Substitutions in a minibinder designed against 15-hydroxyprostaglandin dehydrogenase

The target was the NAD(+)-dependent 15-hydroxyprostaglandin dehydrogenase of Myrmicinae, or possibly one domain of it.

Target sequence: MDNVESKTAIVTGAGAGIGYHITEDLLRKGAKKVAILDLPVERCYNATVTLQEKFGKERVIFFPIDVTNLEAYNETFKQVIKAFNGLDILVNNAGICNDRCFEQTFAVNVIAVIRGSLLALDYMGKHKGGKGGTIVNVASMAGLGPFCTCPVYCSSKYAVVGFGSSLEVIYR

Starting 64-residue binder: DDIEFLVLILALSAIFSEKDEKKGKVKEIEVKDEKGKEVVLVKIFYNKKDGVKVYKIVIFIRRR

Predicted structure:
Amino acid sequence: MDNVESKTAIVTGAGAGIGYHITEDLLRKGAKKVAILDLPVERCYNATVTLQEKFGKERVIFFPIDVTNLEAYNETFKQVIKAFNGLDILVNNAGICNDRCFEQTFAVNVIAVIRGSLLALDYMGKHKGGKGGTIVNVASMAGLGPFCTCPVYCSSKYAVVGFGSSLEVIYR
Amino acid sequence: DDIEFLVLILALSAIFSEKDEKKGKVKEIEVKDEKGKEVVLVKIFYNKKDGVKVYKIVIFIRRR
Repeated sequence: MDNVESKTAIVTGAGAGIGYHITEDLLRKGAKKVAILDLPVERCYNATVTLQEKFGKERVIFFPIDVTNLEAYNETFKQVIKAFNGLDILVNNAGICNDRCFEQTFAVNVIAVIRGSLLALDYMGKHKGGKGGTIVNVASMAGLGPFCTCPVYCSSKYAVVGFGSSLEVIYR
Repeated sequence: DDIEFLVLILALSAIFSEKDEKKGKVKEIEVKDEKGKEVVLVKIFYNKKDGVKVYKIVIFIRRR
């Protein structure tokens, strides 16, 4: 059975909502270590403490980061790999819906997802000497239905699909 | 809120128990209310690239 037992993971946007529950479920399923990548705000620190009390301080660690700061994200990714002695799973969960600020929406929903995915592939990819791994992209369409009324948000999700399809060409 | 969380847990369980490596495989999880009306649909897409498994989880939620 493919499972998370003894695996290490990064979950972006894990300080609340869906990302928090993903982190909790990975830990319940036996994940060795999970990195919470989220903003340096009180809610995220509190969420981390709550999970650490349930599962142990060594199994869930908070890495405060704004994923739109791409240089900082690159460094945080390296820090997680070093601290965890490897990385098996990346969960791209961070996302926003803000059609009034399309640059920020694309920075979070597209560029940060691409950055994280490329960092994971560079580490995990077998053509780079890696051992493989898993990338999970989470998209919620709550309240949007099949005809999205948030054009920036919907566009950002199609961009991520296009990125995933094109990876086949690059990594044959 | 609570149904979204439950559906997500079911989707994660399906992902991490799945051994099928066939590209483009779609798995669907449907949750219905007491009258049989669909309230949540989850679609899971799978691809594998360079030894890396890539999953996409799309959650559609119908309100009211």

All structures and effects described here were computed, and none was measured experimentally.

Round 1 changed binder Lys19 to Tyr and Asp50 to Gln. Lys19, in a loop, had no steady target contact, whereas Asp50, in another loop, lay against target Gly125, Lys126, His127 and Tyr171 and hydrogen-bonded to Lys126 and His127. The variant was predicted to bind more weakly than the starting design, which remained the current lead. It could not be placed reliably on the target, and the two effects could not be separated.

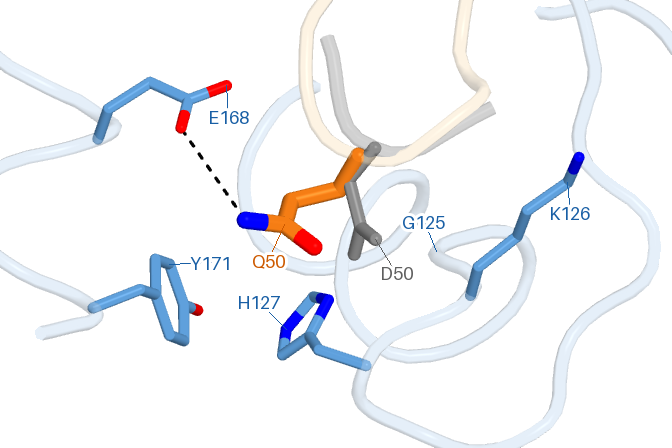
Asp50 to Gln near target Lys126, His127 and Tyr171, with the old side chain gray, the new one orange and target residues blue. In every panel, a dashed line is a polar contact in that particular model; the text follows the consensus of the predictions, so the two can differ.

Round 2 altered the binder's third strand, changing Lys56 to Arg and Ile59 to Asn. Lys56 had touched target Val161, and Ile59 had paired its backbone with target Ala139 and Met141. Weaker binding was predicted, and the pair was dropped. The binding mode was uncertain, although asparagine generally favors strands less than isoleucine and may have loosened the pairing.

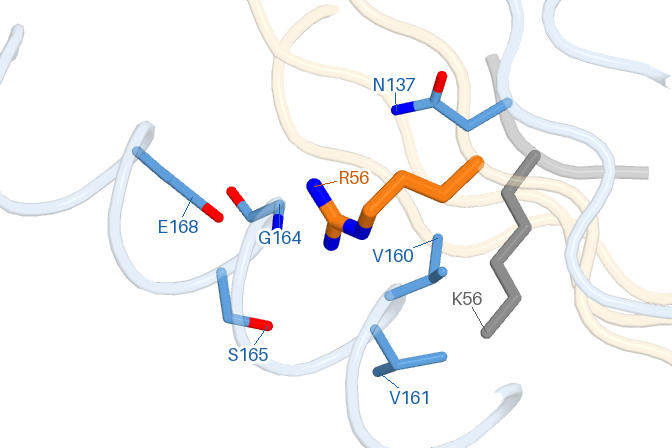
Lys56 to Arg near target Val161, Gly164 and Glu168.

Round 3 combined Val52 to Lys with Lys56 to Arg. Val52 had nestled among target Leu121, Met124 and Gly132 to Ile135, and Lys56 beside Val161. This variant was also predicted to bind more weakly and was discarded. No dependable complex emerged. A charge in the largely nonpolar site of Val52 could have been costly, but Arg56, shared with round 2, was also suspect.

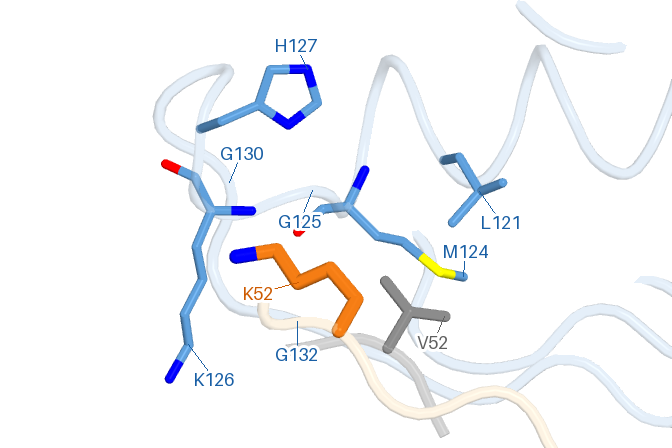
Val52 to Lys, overlaid on the earlier design's pose, near target Leu121, Met124 and Gly132.

Round 4 changed Tyr55 to Arg. The tyrosine had rested on target Thr134 and Val136, with backbone hydrogen bonds to Ile135 and Asn137. Predicted binding was about the same, and the current lead stood. Arginine kept the backbone bonds and the Val136 contact, suggesting that strand pairing mattered more here than the ring.

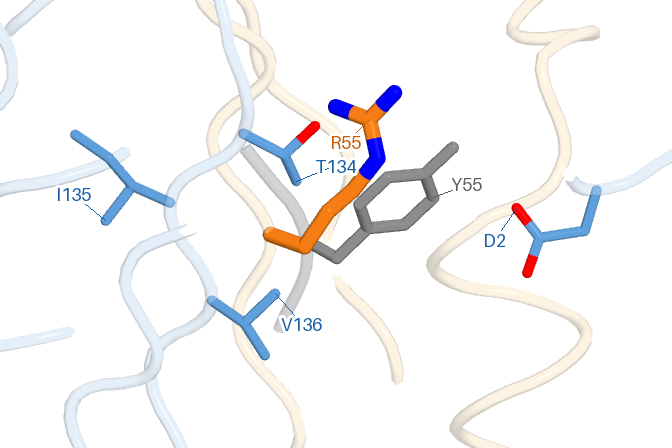
Tyr55 to Arg near target Thr134, Ile135 and Val136.

In round 5, Val54, which touched target Ile135, was changed to Tyr. The variant was predicted to bind about as tightly as the current lead and was not kept. Tyrosine additionally reached target Leu167 and hydrogen-bonded to Asn137, but these contacts brought no evident benefit.

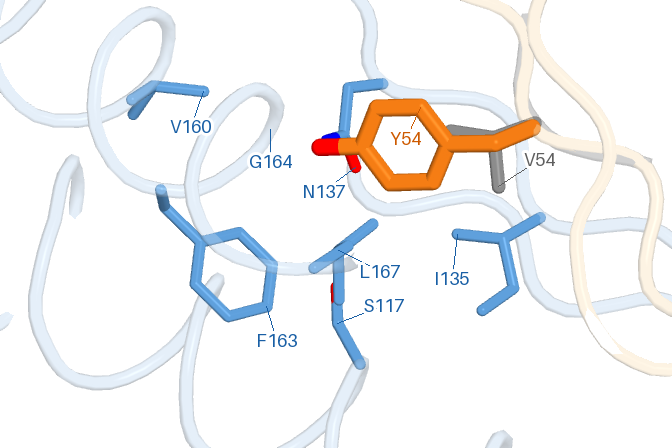
Val54 to Tyr near target Ile135, Asn137 and Leu167.

Round 6 changed Lys19 to Glu and Ile57 to Ala. Lys19 had no regular partner, while Ile57 contacted target Val136 and paired with the backbone of Asn137 and Ala139. The pair was predicted to weaken binding and was set aside. Its placement was unreliable. Losing a strand-favoring, branched side chain at position 57 may have contributed, though Glu19 could not be excluded.

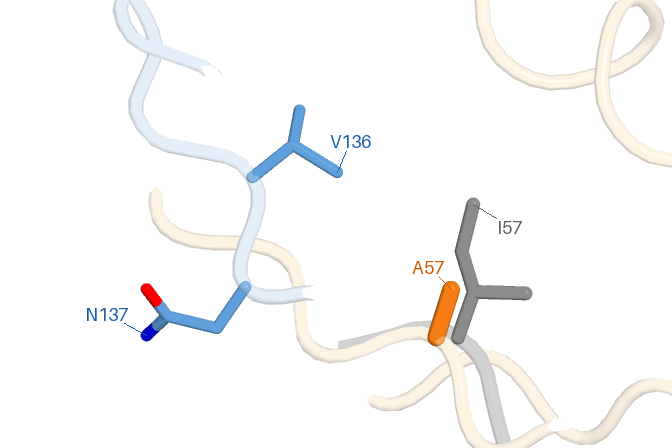
Ile57 to Ala near target Val136 and Asn137.

Round 7 changed Asp50 to Tyr, Gly51 to Lys, Val52 to Leu and Tyr55 to Gln. Asp50 had bonded to target Lys126 and His127, Gly51 to the Gly133 backbone, and Tyr55 to the Ile135 and Asn137 backbone, while Val52 sat against Leu121 and Met124. The variant was predicted to bind far more weakly and was rejected. No trustworthy pose was found. Three adjacent, larger side chains may have distorted the turn into the third strand.

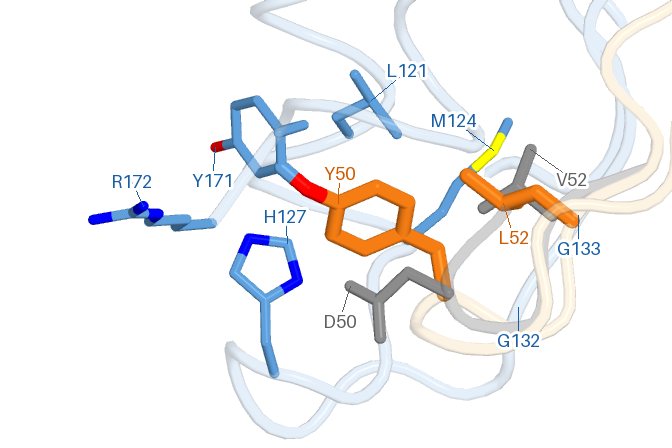
Val52 to Leu and Asp50 to Tyr near target Leu121, Met124, His127 and Tyr171.

Round 8 changed Lys49 to Ile and Ile57 to Val. Lys49, on the second strand, had touched target Leu167 and Glu168 and hydrogen-bonded to the Gly164 backbone, and Ile57 had lain on Val136. Tighter binding was predicted, and this variant became the current lead. Ile49 gave up the hydrogen bond but added contacts with target Leu121 and Tyr171, while Val57 lost Val136 and kept its backbone pairing. A nonpolar residue plausibly suited the two target leucines better, although neither substitution was tested alone.

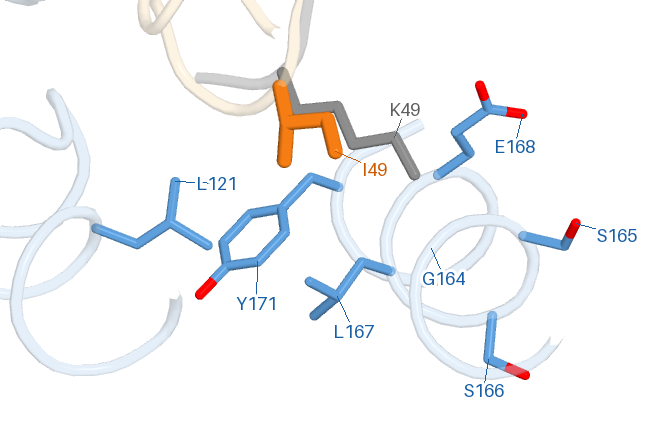
Lys49 to Ile near target Leu121, Leu167, Glu168 and Tyr171.

Round 9 changed Phe5 to Glu in the binder's helix, where the ring had leaned on target His21. Predicted binding hardly moved, so the current lead was retained. Glutamate found no lasting partner, implying that the ring's contact had been dispensable.

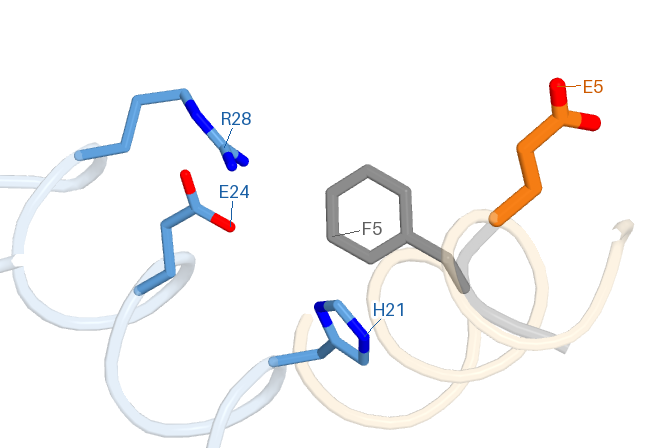
Phe5 to Glu near target His21, Glu24 and Arg28.

Round 10 changed Leu8 to Ala, one helical turn along, where leucine had contacted target Ile18, His21 and Ile22. This variant was predicted to bind more tightly and became the current lead. Alanine kept His21 and Ile22, while binder Glu4 gained target Gly17, and binder Leu12 took over the contact with target Leu26 from binder Phe16. The smaller side chain may have let the helix settle better against the target.

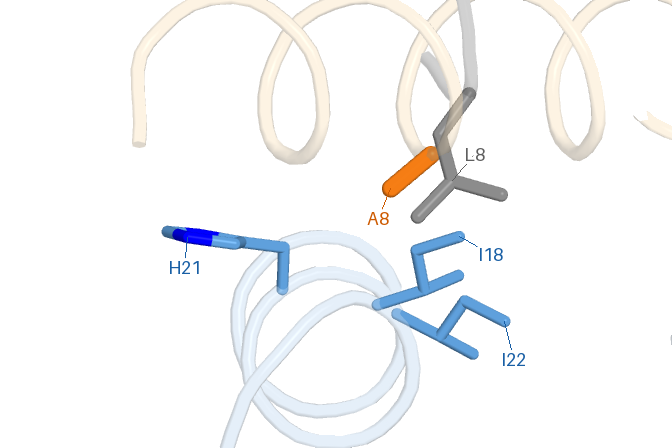
Leu8 to Ala near target Ile18, His21 and Ile22.

Round 11 paired Phe5 to Glu with Val58 to Asp. Phe5 still touched target His21, and Val58 only grazed Ala139 and Met141. Together they were predicted to tighten binding, and both were carried forward. Glu5 now contacted His21 and formed a salt bridge with target Arg28, despite the like charge of nearby Glu24, while Asp58 merely brushed Ala139. Since Glu5 alone had been neutral, the gain may have depended on Asp58 or on the helix now carrying Ala8.

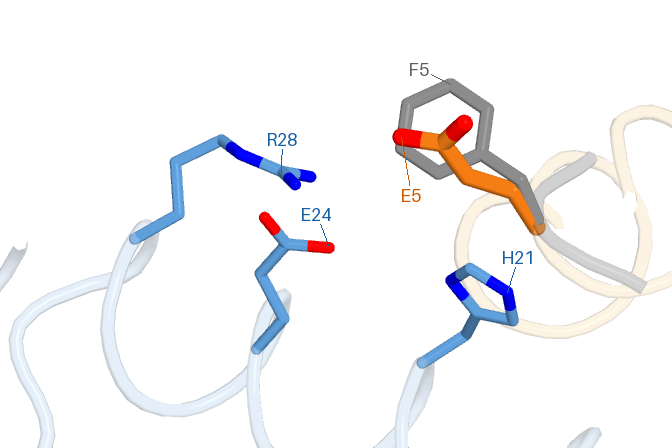
Phe5 to Glu beside target His21, Glu24 and Arg28.

Round 12 changed Ala14 to Val, Asn47 to Arg, Ile61 to Phe and Arg62 to Phe. Ala14 had no steady contact, Asn47 hydrogen-bonded to target Glu168, Ile61 skimmed Ser140, Met141 and Leu144, and Arg62 touched Leu144. The resulting design was predicted to bind more tightly and took over as the current lead. Arg47 formed a salt bridge with Glu168 and hydrogen bonds to target Gly164 and Ser165. Phe61 paired with the backbone of Met141 and Gly143, Phe62 covered Leu144 to Pro146, and Val14 remained without a partner. Charge matching, longer strand pairing and nonpolar packing could each have helped.

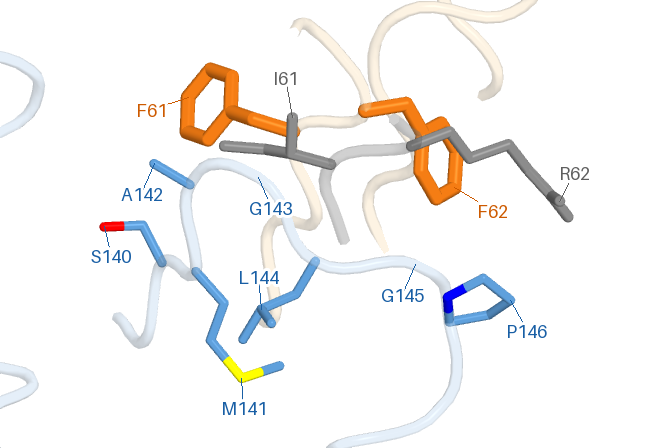
Ile61 to Phe and Arg62 to Phe along target Ser140 to Pro146.

Round 13 changed Ser13 to Asp and Asp50 to Gln. Ser13 had made marginal contact with target Lys29, and Asp50 still held Lys126 and His127. No appreciable change in binding was predicted, and neither was adopted. Asp13 formed a salt bridge with Lys29 but approached target Asp25, possibly offsetting it. Gln50 kept backbone bonds to Lys126 and His127, and its tolerance here hinted that Tyr19 had been the liability in round 1.

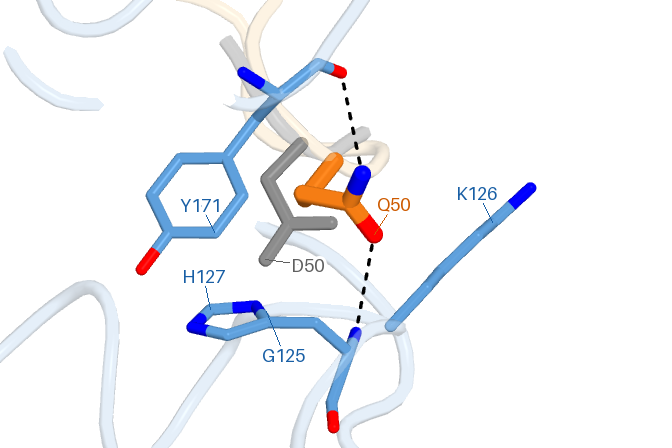
Asp50 to Gln near target Gly125, Lys126, His127 and Tyr171.

Round 14 changed Phe60 to Tyr and Phe61 to Lys. Phe60 had packed against target Met141, Gly145 and Pro146, and Phe61 had bonded through its backbone to Met141 and Gly143. The variant was predicted to bind comparably and was not kept. These contacts all survived, and Tyr60 added a hydrogen bond to target Lys157. Position 61 therefore seemed to act mainly through its backbone.

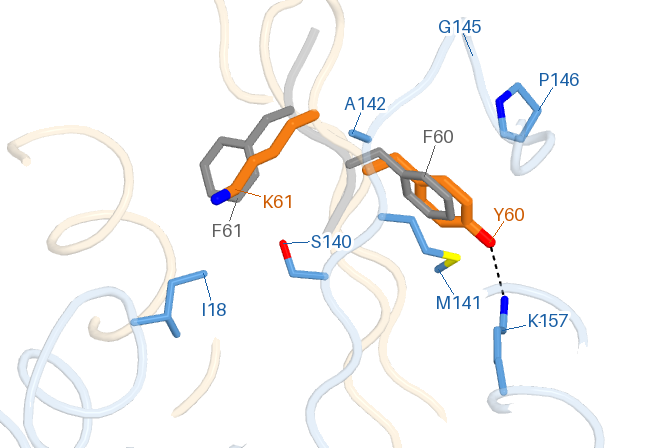
Phe60 to Tyr and Phe61 to Lys near target Met141, Pro146 and Lys157.

Round 15 changed Arg64 to Asn at the C terminus, which had no stable target contact. Predicted binding was essentially unaltered, and the current lead stayed. Asparagine also made no contact, consistent with a position outside the interface.

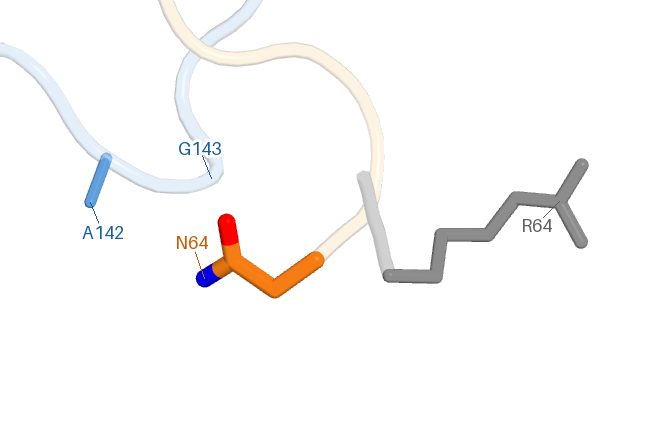
Arg64 to Asn near target Ala142 and Gly143.

Round 16 changed Val31 to Ile on the first strand, where valine had not engaged the target. The prediction was again for similar binding, so valine was retained. Isoleucine likewise had no partner, which probably explained the indifference.

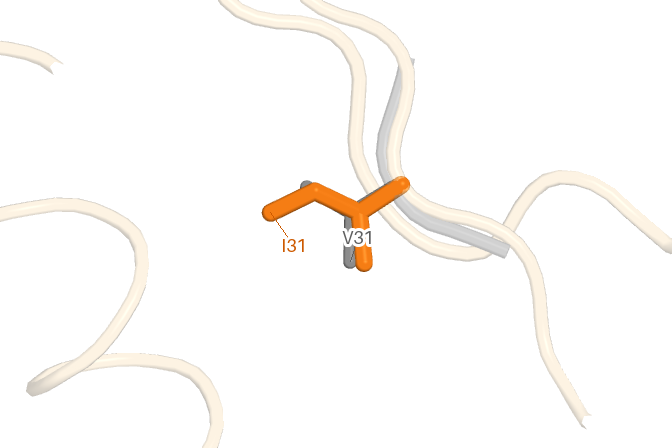
Val31 to Ile, with no target residue close enough to be drawn.

The best design overall was that of round 12, carrying the substitutions from rounds 8, 10, 11 and 12. It had a confidently modelled interface and was predicted to bind far more tightly than the starting design.

Final binder: DDIEELVAILALSVIFSEKDEKKGKVKEIEVKDEKGKEVVLVKIFYRKIDGVKVYKVDIFFFRR

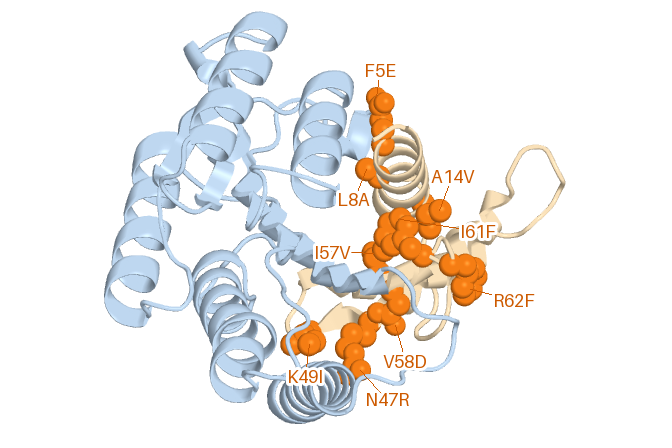
The whole final complex, with the target pale blue, the binder pale orange and side chains differing from the start as orange spheres.

Overall, the predictions favored a binder whose residues 53 to 61 paired with the backbone of target Gly133 to Gly143. Side chains could vary at binder positions 54, 55 and 61, while the best design kept Val52 against target Leu121 and Met124, branched residues at 57 and 59, and aromatic rings at 60 and 62 over target Pro146. Preferred designs also placed nonpolar Ile49 by target Leu121 and Leu167, positive Arg47 by Glu168, and a polar residue at 50 by Lys126 and His127. In the helix, a small residue at 8, facing target His21 and Ile22, was the only gain traced to one substitution. Nonpolar Leu12 and Phe16 packed further along, and Glu5 could meet target Arg28.

The predictions argued against enlarging residues 50 to 52 together, and against variants carrying Lys52, Arg56, Ala57, Asn59 or a replacement for Lys19, although each was tested only in combination. Added polar contacts alone did not ensure tighter predicted binding.